Tuning an antibody against a bacterial regulatory protein

The target was a transcriptional regulatory protein from Gammaproteobacteria, or possibly one domain of it: MDKAIVIADHCGLITYVNAEFEQLFGWRSQEIINQPVLTIIPSRFHDAHNIGFSRLVVTEQSLSLNRPFNLVGVKKSGEEFNAVHVFRAIKTNGEWIIGANIFLPNENFVS

The starting antibody Fv, with its heavy (H:) and light (L:) chains each numbered sequentially, was: VH: EVQLQESGAELMKPGASVKISCKATGYSVTYSFMEWIKQRPGHSLEWIGEIFASLDYIYYNEKVKGKVTFTADASSNTAYMQLSSLTSEDSAVYYCARSTPYIDYWGQGTTLTVSS VL: DIELTQSPATLSVTPGDSVSLSCRASQSIGENLHWYQQKSHESPRLLIKYASESLSGIPSRFSGSGSGTDFTLSINSVETEDFGVYFCQQDSSRPYTFGGGTKLDIK

The predicted pose of the binder on its target:
Amino acid sequence: MDKAIVIADHCGLITYVNAEFEQLFGWRSQEIINQPVLTIIPSRFHDAHNIGFSRLVVTEQSLSLNRPFNLVGVKKSGEEFNAVHVFRAIKTNGEWIIGANIFLPNENFVS
Amino acid sequence: EVQLQESGAELMKPGASVKISCKATGYSVTYSFMEWIKQRPGHSLEWIGEIFASLDYIYYNEKVKGKVTFTADASSNTAYMQLSSLTSEDSAVYYCARSTPYIDYWGQGTTLTVSS
Amino acid sequence: DIELTQSPATLSVTPGDSVSLSCRASQSIGENLHWYQQKSHESPRLLIKYASESLSGIPSRFSGSGSGTDFTLSINSVETEDFGVYFCQQDSSRPYTFGGGTKLDIK
């Protein structure tokens, strides 16, 4: 399976997902577009996510970009799973847009 | 399976313009980063820049600003690089490549020859 | 711009030899360093990502190490298919840059 892709706007709302994302998380794009990115993050991590996202937007500093992180995602079913996330961010028309490539660690060297 | 198919070799005269295509299969070209890389004979690889078309994002290496233009077309799933005002310094192989952010897939390369 | 300096420029070896190729960055790039192999008349191929991470389909004789400014690609027991040019590349900051390459030749 190729990498799952999710893109969120500066408000943290999902604006795009690909077919691999749909298979991996169980959401159809029509169901998840315009939903908070928090929807795929376990609730116990929502505060940490919101702090990290706000820090990027305010300070334009990113310690998480272009490098792999092992993170826990949650599927539509409620099942939690570990996956590798590689984040990229761009600033376009004055707004930050953040995307992630997400894949399962069993096919690659995992740190 | 991800594949990147570039347009065929080009023989051009100085001062002309050329448009190199890069057709993607197996993924959406406009919802991913596409890198463009130049390799002159006997030289290393030179990063030209990147495009993320669905977000209207383009970054050109300052060394080529004004020389190149990136575009992409979602309906044909094809990225393009146009080179203008060609000189012999533009003679090279040009690669398109997908990144995440390391480059995981390369096109086969397009050889451009600019001769007087 | 971040300059990547590869050494040596050419390395002549006999199949079965083990070799190390150096890449040095002009400033710290953490582990944002990737290695590519380019054989004659071919596109580059990714060998190692993030300085040391292996890839499915790449022979285990290839390994990478380093962080910050000093990086090494190691090839244990070089095979005839390994001859070609090896490039390092950084994506720590734009513009992304490549090293000058190390040509691995048969002795």

All structures and binding effects here were predicted from computer models, and none was measured.

The first design carried L:K49L, and its predicted binding was stronger. L:Lys49, a framework residue, had only grazed the target's Asn108. Leucine instead settled against Phe109 in the target's C-terminal tail, where a nonpolar side chain probably suited the aromatic ring better. H:Tyr102 also gained packing against the target's Lys3, while H:Ser99 and H:Pro101 each gave up a contact. This design became the baseline.

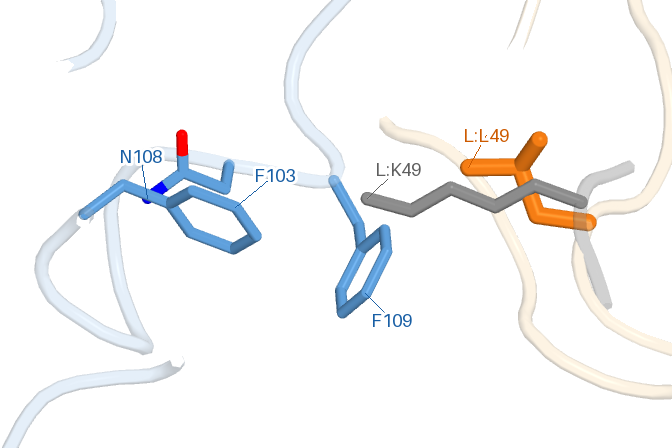
L:K49L beside the target's Phe103, Asn108 and Phe109, with the old side chain in gray, the new one in orange and target residues in blue. These views use one predicted model apiece and draw its polar contacts as dashes; the text follows the consensus of the predictions, so the two can differ.

With H:D104L, predicted binding was far weaker. H:Asp104, in CDR-H3, had formed a salt bridge with the target's Lys3. Leucine had no charge to offer that lysine, which may be why no reliable bound structure emerged.

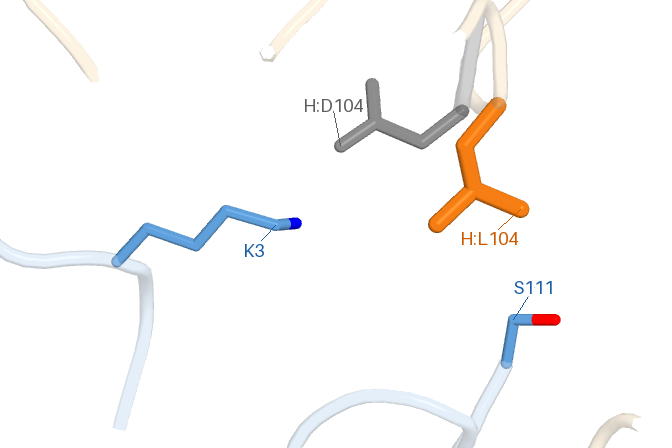
H:D104L laid onto the baseline pose, near the target's Lys3 and Ser111.

L:S54R left predicted binding about the same. L:Ser54, in CDR-L2, had been in faint contact with the target's Phe109, and the arginine formed a main-chain hydrogen bond with Val110. Elsewhere, H:Glu35 lost its salt bridge to the target's Arg88, so gain and loss may have cancelled. The baseline kept its serine.

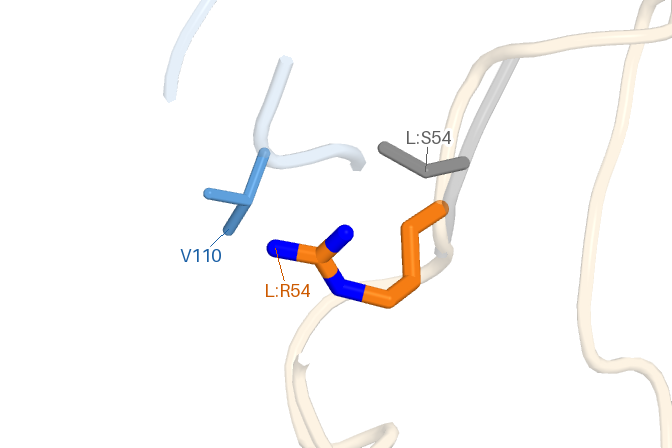
L:S54R next to the target's Val110.

The design with H:P101R was expected to be a much weaker binder. H:Pro101, in CDR-H3, had nestled against Val86 and Arg88 on a target strand, and the variant could not be placed on the target with confidence. Arginine probably brought too much bulk and a positive charge too close to Arg88, while removing the stiffness that proline lends a loop.

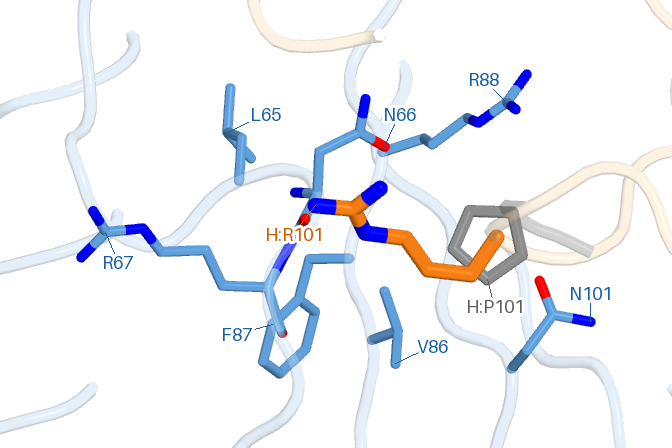
H:P101R overlaid on the baseline pose, among target residues including Asn66, Val86, Arg88 and Asn101.

H:Y31S weakened predicted binding sharply. The ring of H:Tyr31, in CDR-H1, had rested against the target's Tyr16. Serine kept a hydroxyl but little of the surface, and no trustworthy complex was modelled, suggesting that the ring was what mattered.

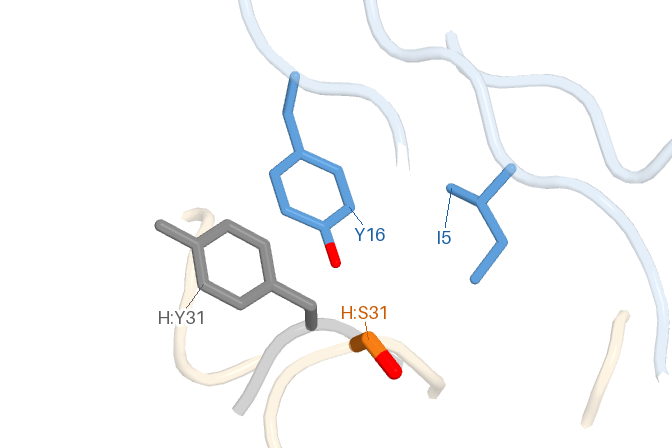
H:Y31S superimposed on the baseline pose, by the target's Ile5 and Tyr16.

Next came L:D91N, for which predicted binding was far weaker, with no dependable pose. L:Asp91, in CDR-L3, had hydrogen-bonded to the target's Asn66 through its own backbone. Asparagine could in principle do the same, so that contact did not explain the result. The charge may have mattered in some less direct way.

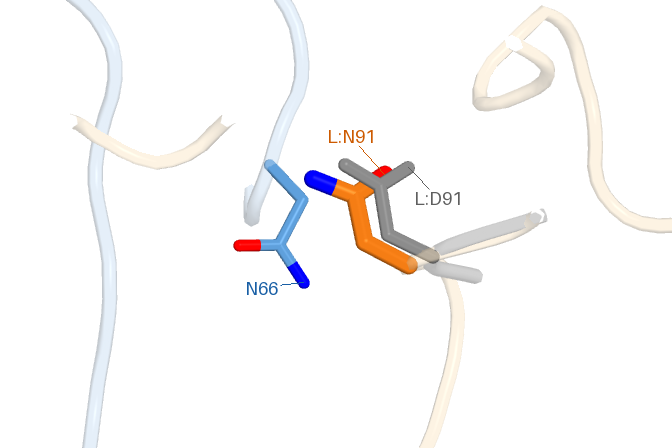
L:D91N near the target's Asn66.

H:F33I also gave a much weaker predicted binder. H:Phe33, in CDR-H1, had lain against the target's Arg88 and Ile90, and with isoleucine the binding mode became uncertain. Hydrophobicity alone was apparently not enough. A flat aromatic ring can lie along an arginine side chain in a way that a short, branched one cannot.

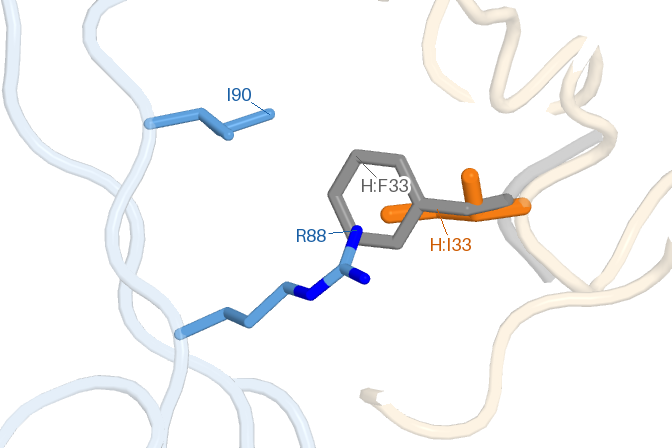
H:F33I laid onto the baseline pose, beside the target's Arg88 and Ile90.

Under H:D104S, predicted binding fell steeply. Serine was small and polar, but like leucine it could not replace the salt bridge from H:Asp104 to the target's Lys3, and it too yielded no credible complex. That such different neutral residues fared alike pointed to the negative charge.

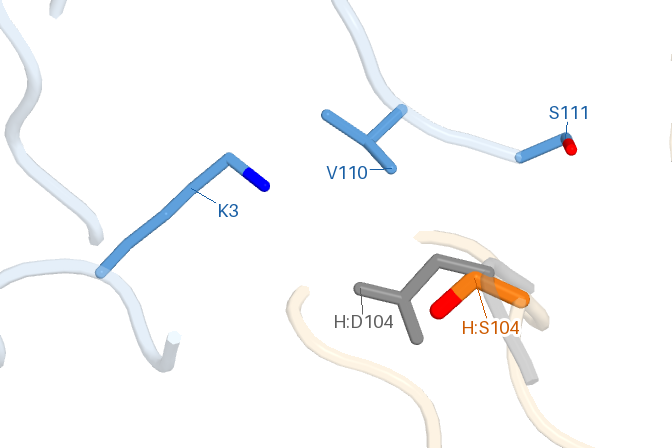
H:D104S with the target's Lys3, Val110 and Ser111.

L:Y50I was expected to be a weaker binder. L:Tyr50, in CDR-L2, had leaned on the target's Pro68, and isoleucine reached both Pro68 and Phe109. The heavy chain picked up contacts with the target's Asn66, Thr92 and Asn101, though H:Tyr102 stopped packing against Lys3. Touching more residues did not help, perhaps because an aromatic face fits a proline ring especially well.

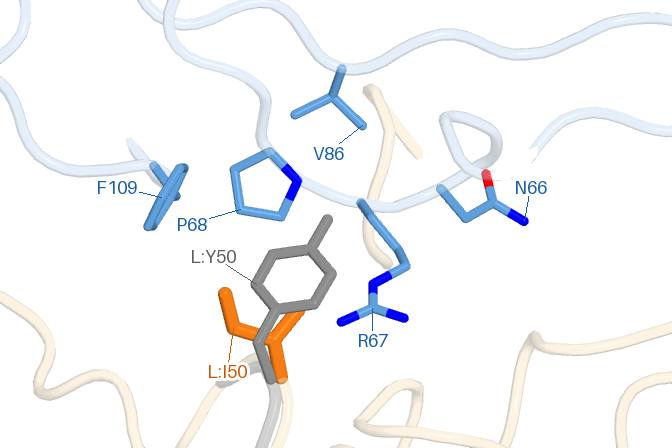
L:Y50I amid the target's Asn66, Arg67, Pro68, Val86 and Phe109.

L:E53K made predicted binding stronger. L:Glu53, in CDR-L2, had only brushed the target's Phe109, whereas lysine lay against it. A long side chain ending in a positive charge plausibly suited the ring better than a carboxylate did. H:Pro101 also gained contact with the target's Asn101. The improvement came despite the loss of the H:Glu35 salt bridge and the H:Ser99 hydrogen bond to Arg88, along with a hydrogen bond from H:Thr100 to Lys3. The baseline now held L:K49L+L:E53K.

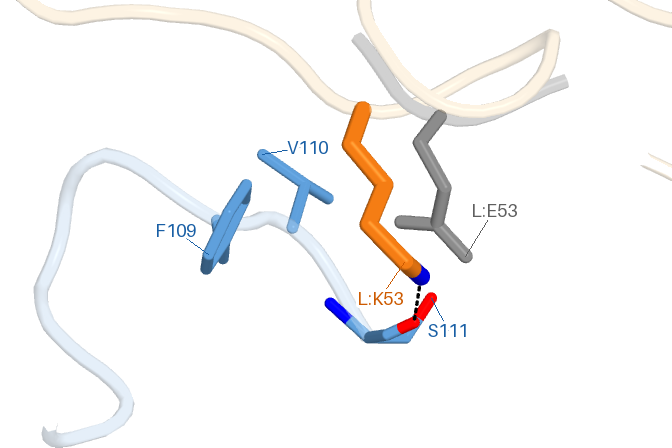
L:E53K alongside the target's Phe109, Val110 and Ser111.

Adding L:S56Y led to weaker predicted binding. L:Ser56, in CDR-L2, had hardly reached the target's Asn108, while tyrosine spread along the tail from Asn106 to Val110. L:Leu55 also met Phe109, and H:Ser99 regained its hydrogen bond to Arg88. These gains did not account for the decline, though a bulky ring might have forced the tail into a less favorable position.

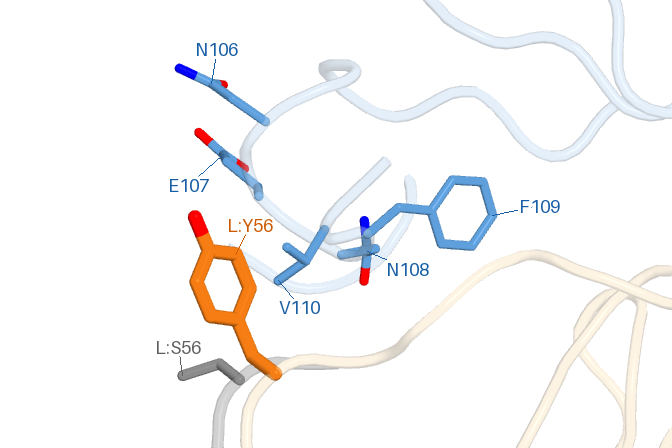
L:S56Y along the target's tail, from Asn106 to Val110.

The H:Y31D design was expected to bind far more weakly, and its pose was unreliable. Like serine, aspartate removed the ring that H:Tyr31 had set against the target's Tyr16, and it also put a charge near a largely nonpolar patch. Both swaps suggested a need for a large, probably aromatic side chain.

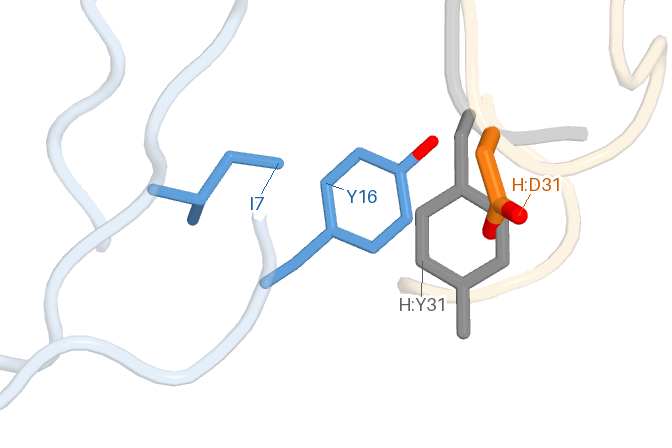
H:Y31D near the target's Ile7 and Tyr16.

Predicted binding was much weaker with H:Y102R. H:Tyr102, in CDR-H3, had lain against the target's Lys3. Arginine would have placed a positive charge beside that lysine, and repulsion was a likely reason that no convincing complex was found.

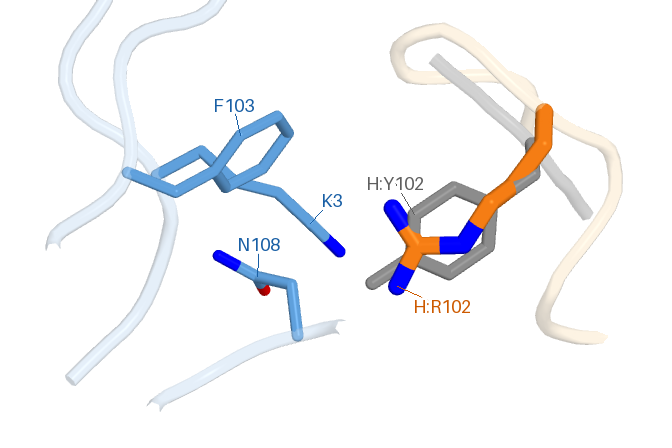
H:Y102R with the target's Lys3, Phe103 and Asn108.

L:S54R was then tried on the baseline containing L:Lys53, and predicted binding was stronger. Serine had only skimmed the target's Asn108, Phe109 and Val110. Arginine again made the main-chain hydrogen bond with Val110, and this time L:Ser56 also paired its backbone with that of Asn108. Since these bonds did not use the arginine side chain, the swap may have helped by aligning CDR-L2 with the tail. Its value evidently depended on the neighboring L:E53K, the only difference from the earlier attempt. The baseline became L:K49L+L:E53K+L:S54R.

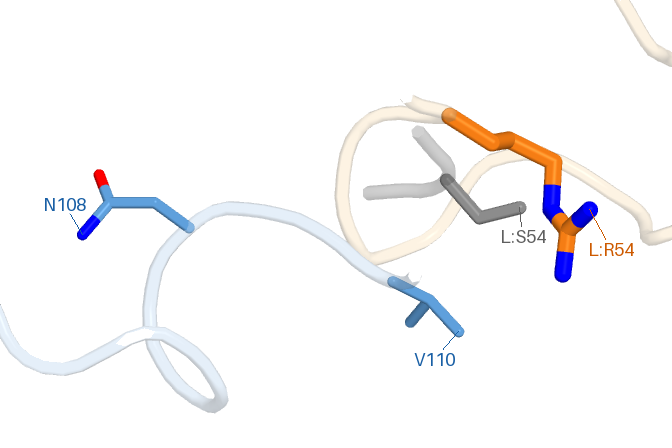
L:S54R beside the target's Asn108 and Val110.

H:Y57F made no real difference to predicted binding. Phenylalanine covered the target's Ile90 just as H:Tyr57 had in CDR-H2, so the hydroxyl seemed dispensable. A salt bridge from H:Glu50 to the target's Arg88 and a hydrogen bond from H:Thr100 to Lys3 appeared without shifting the outcome. The tyrosine stayed.

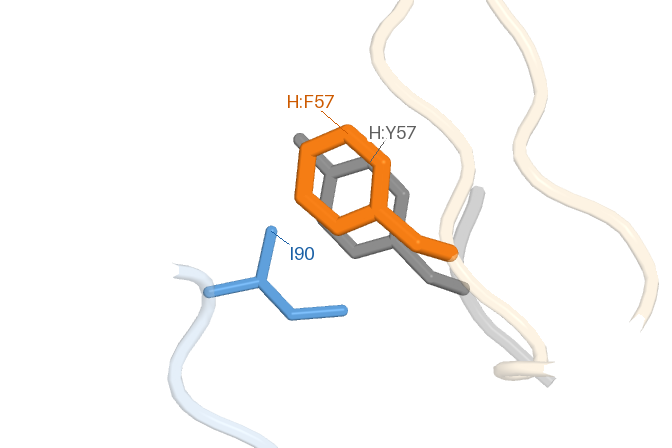
H:Y57F against the target's Ile90.

With H:Y102E, the antibody was expected to be a stronger binder. Where H:Tyr102 had simply rested against the target's Lys3, glutamate formed a salt bridge with it and a hydrogen bond with Asn108, engaging both ends of the target chain. H:Glu50 regained its salt bridge to Arg88. H:Thr100 traded a backbone hydrogen bond to Lys3 for a side-chain one and took over contact with Asn101 from H:Pro101, which also lost a backbone bond to Arg88. Set beside the arginine result, this suggested that the sign of the charge was decisive here. The swap was kept.

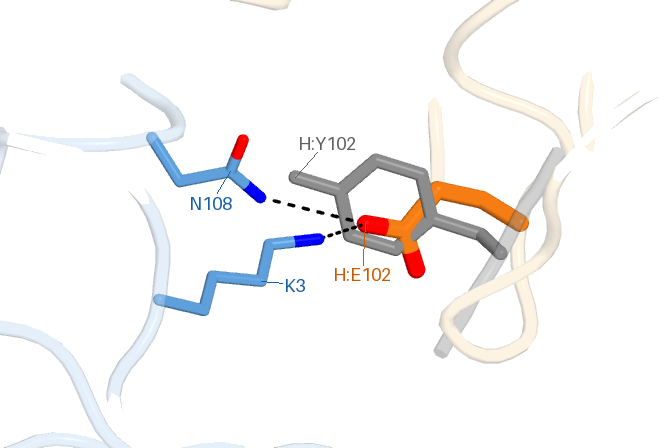
H:Y102E with the target's Lys3 and Asn108.

The best design overall was L:K49L+L:E53K+L:S54R+H:Y102E. Its interface was modelled with confidence, and its predicted binding was far stronger than that of the starting antibody.

Its sequence was: VH: EVQLQESGAELMKPGASVKISCKATGYSVTYSFMEWIKQRPGHSLEWIGEIFASLDYIYYNEKVKGKVTFTADASSNTAYMQLSSLTSEDSAVYYCARSTPEIDYWGQGTTLTVSS VL: DIELTQSPATLSVTPGDSVSLSCRASQSIGENLHWYQQKSHESPRLLILYASKRLSGIPSRFSGSGSGTDFTLSINSVETEDFGVYFCQQDSSRPYTFGGGTKLDIK

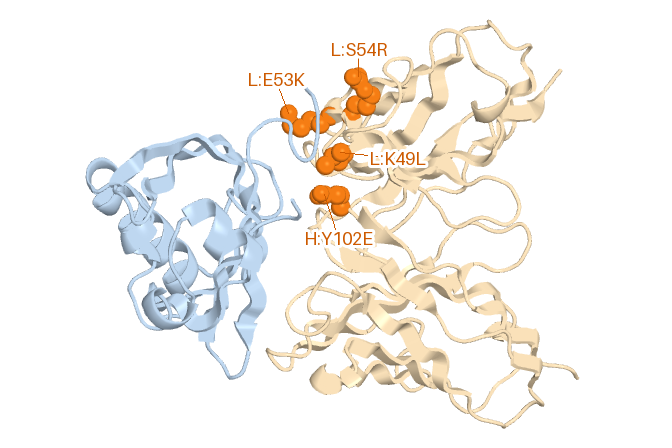
The final complex, with the target in pale blue, the antibody in pale orange and side chains that differ from the start as orange spheres.

The predictions favored negative charge facing the target's Lys3, supplied by H:Glu102 and H:Asp104. Arginine at the first position and neutral residues at the second were costly. Nearby, H:Arg98 paired with the target's Asp2, and H:Glu50 met the charge of Arg88, though neither binder residue was varied.

Along the target's strands, the models preferred rings: H:Tyr31 against Tyr16, H:Phe33 against Arg88 and Ile90, and tyrosine or phenylalanine at H:57 against Ile90. Compact H:Pro101 suited Val86 and Arg88. The untested H:Phe52 and H:Leu55 covered the target's Ile7, Ile90 and Ile97. At the target loop from Asn66 to Pro68, L:Tyr50 and L:Asp91 were best left alone.

At the target's tail, the predictions favored L:Leu49 and L:Lys53 against Phe109 and, with that lysine present, L:Arg54, which came with backbone pairing to Val110 and Asn108. They argued against a bulky tyrosine at L:56, small polar residues at H:31, isoleucine in place of the rings at H:33 and L:50, and new positive charge beside the target's Lys3 or Arg88.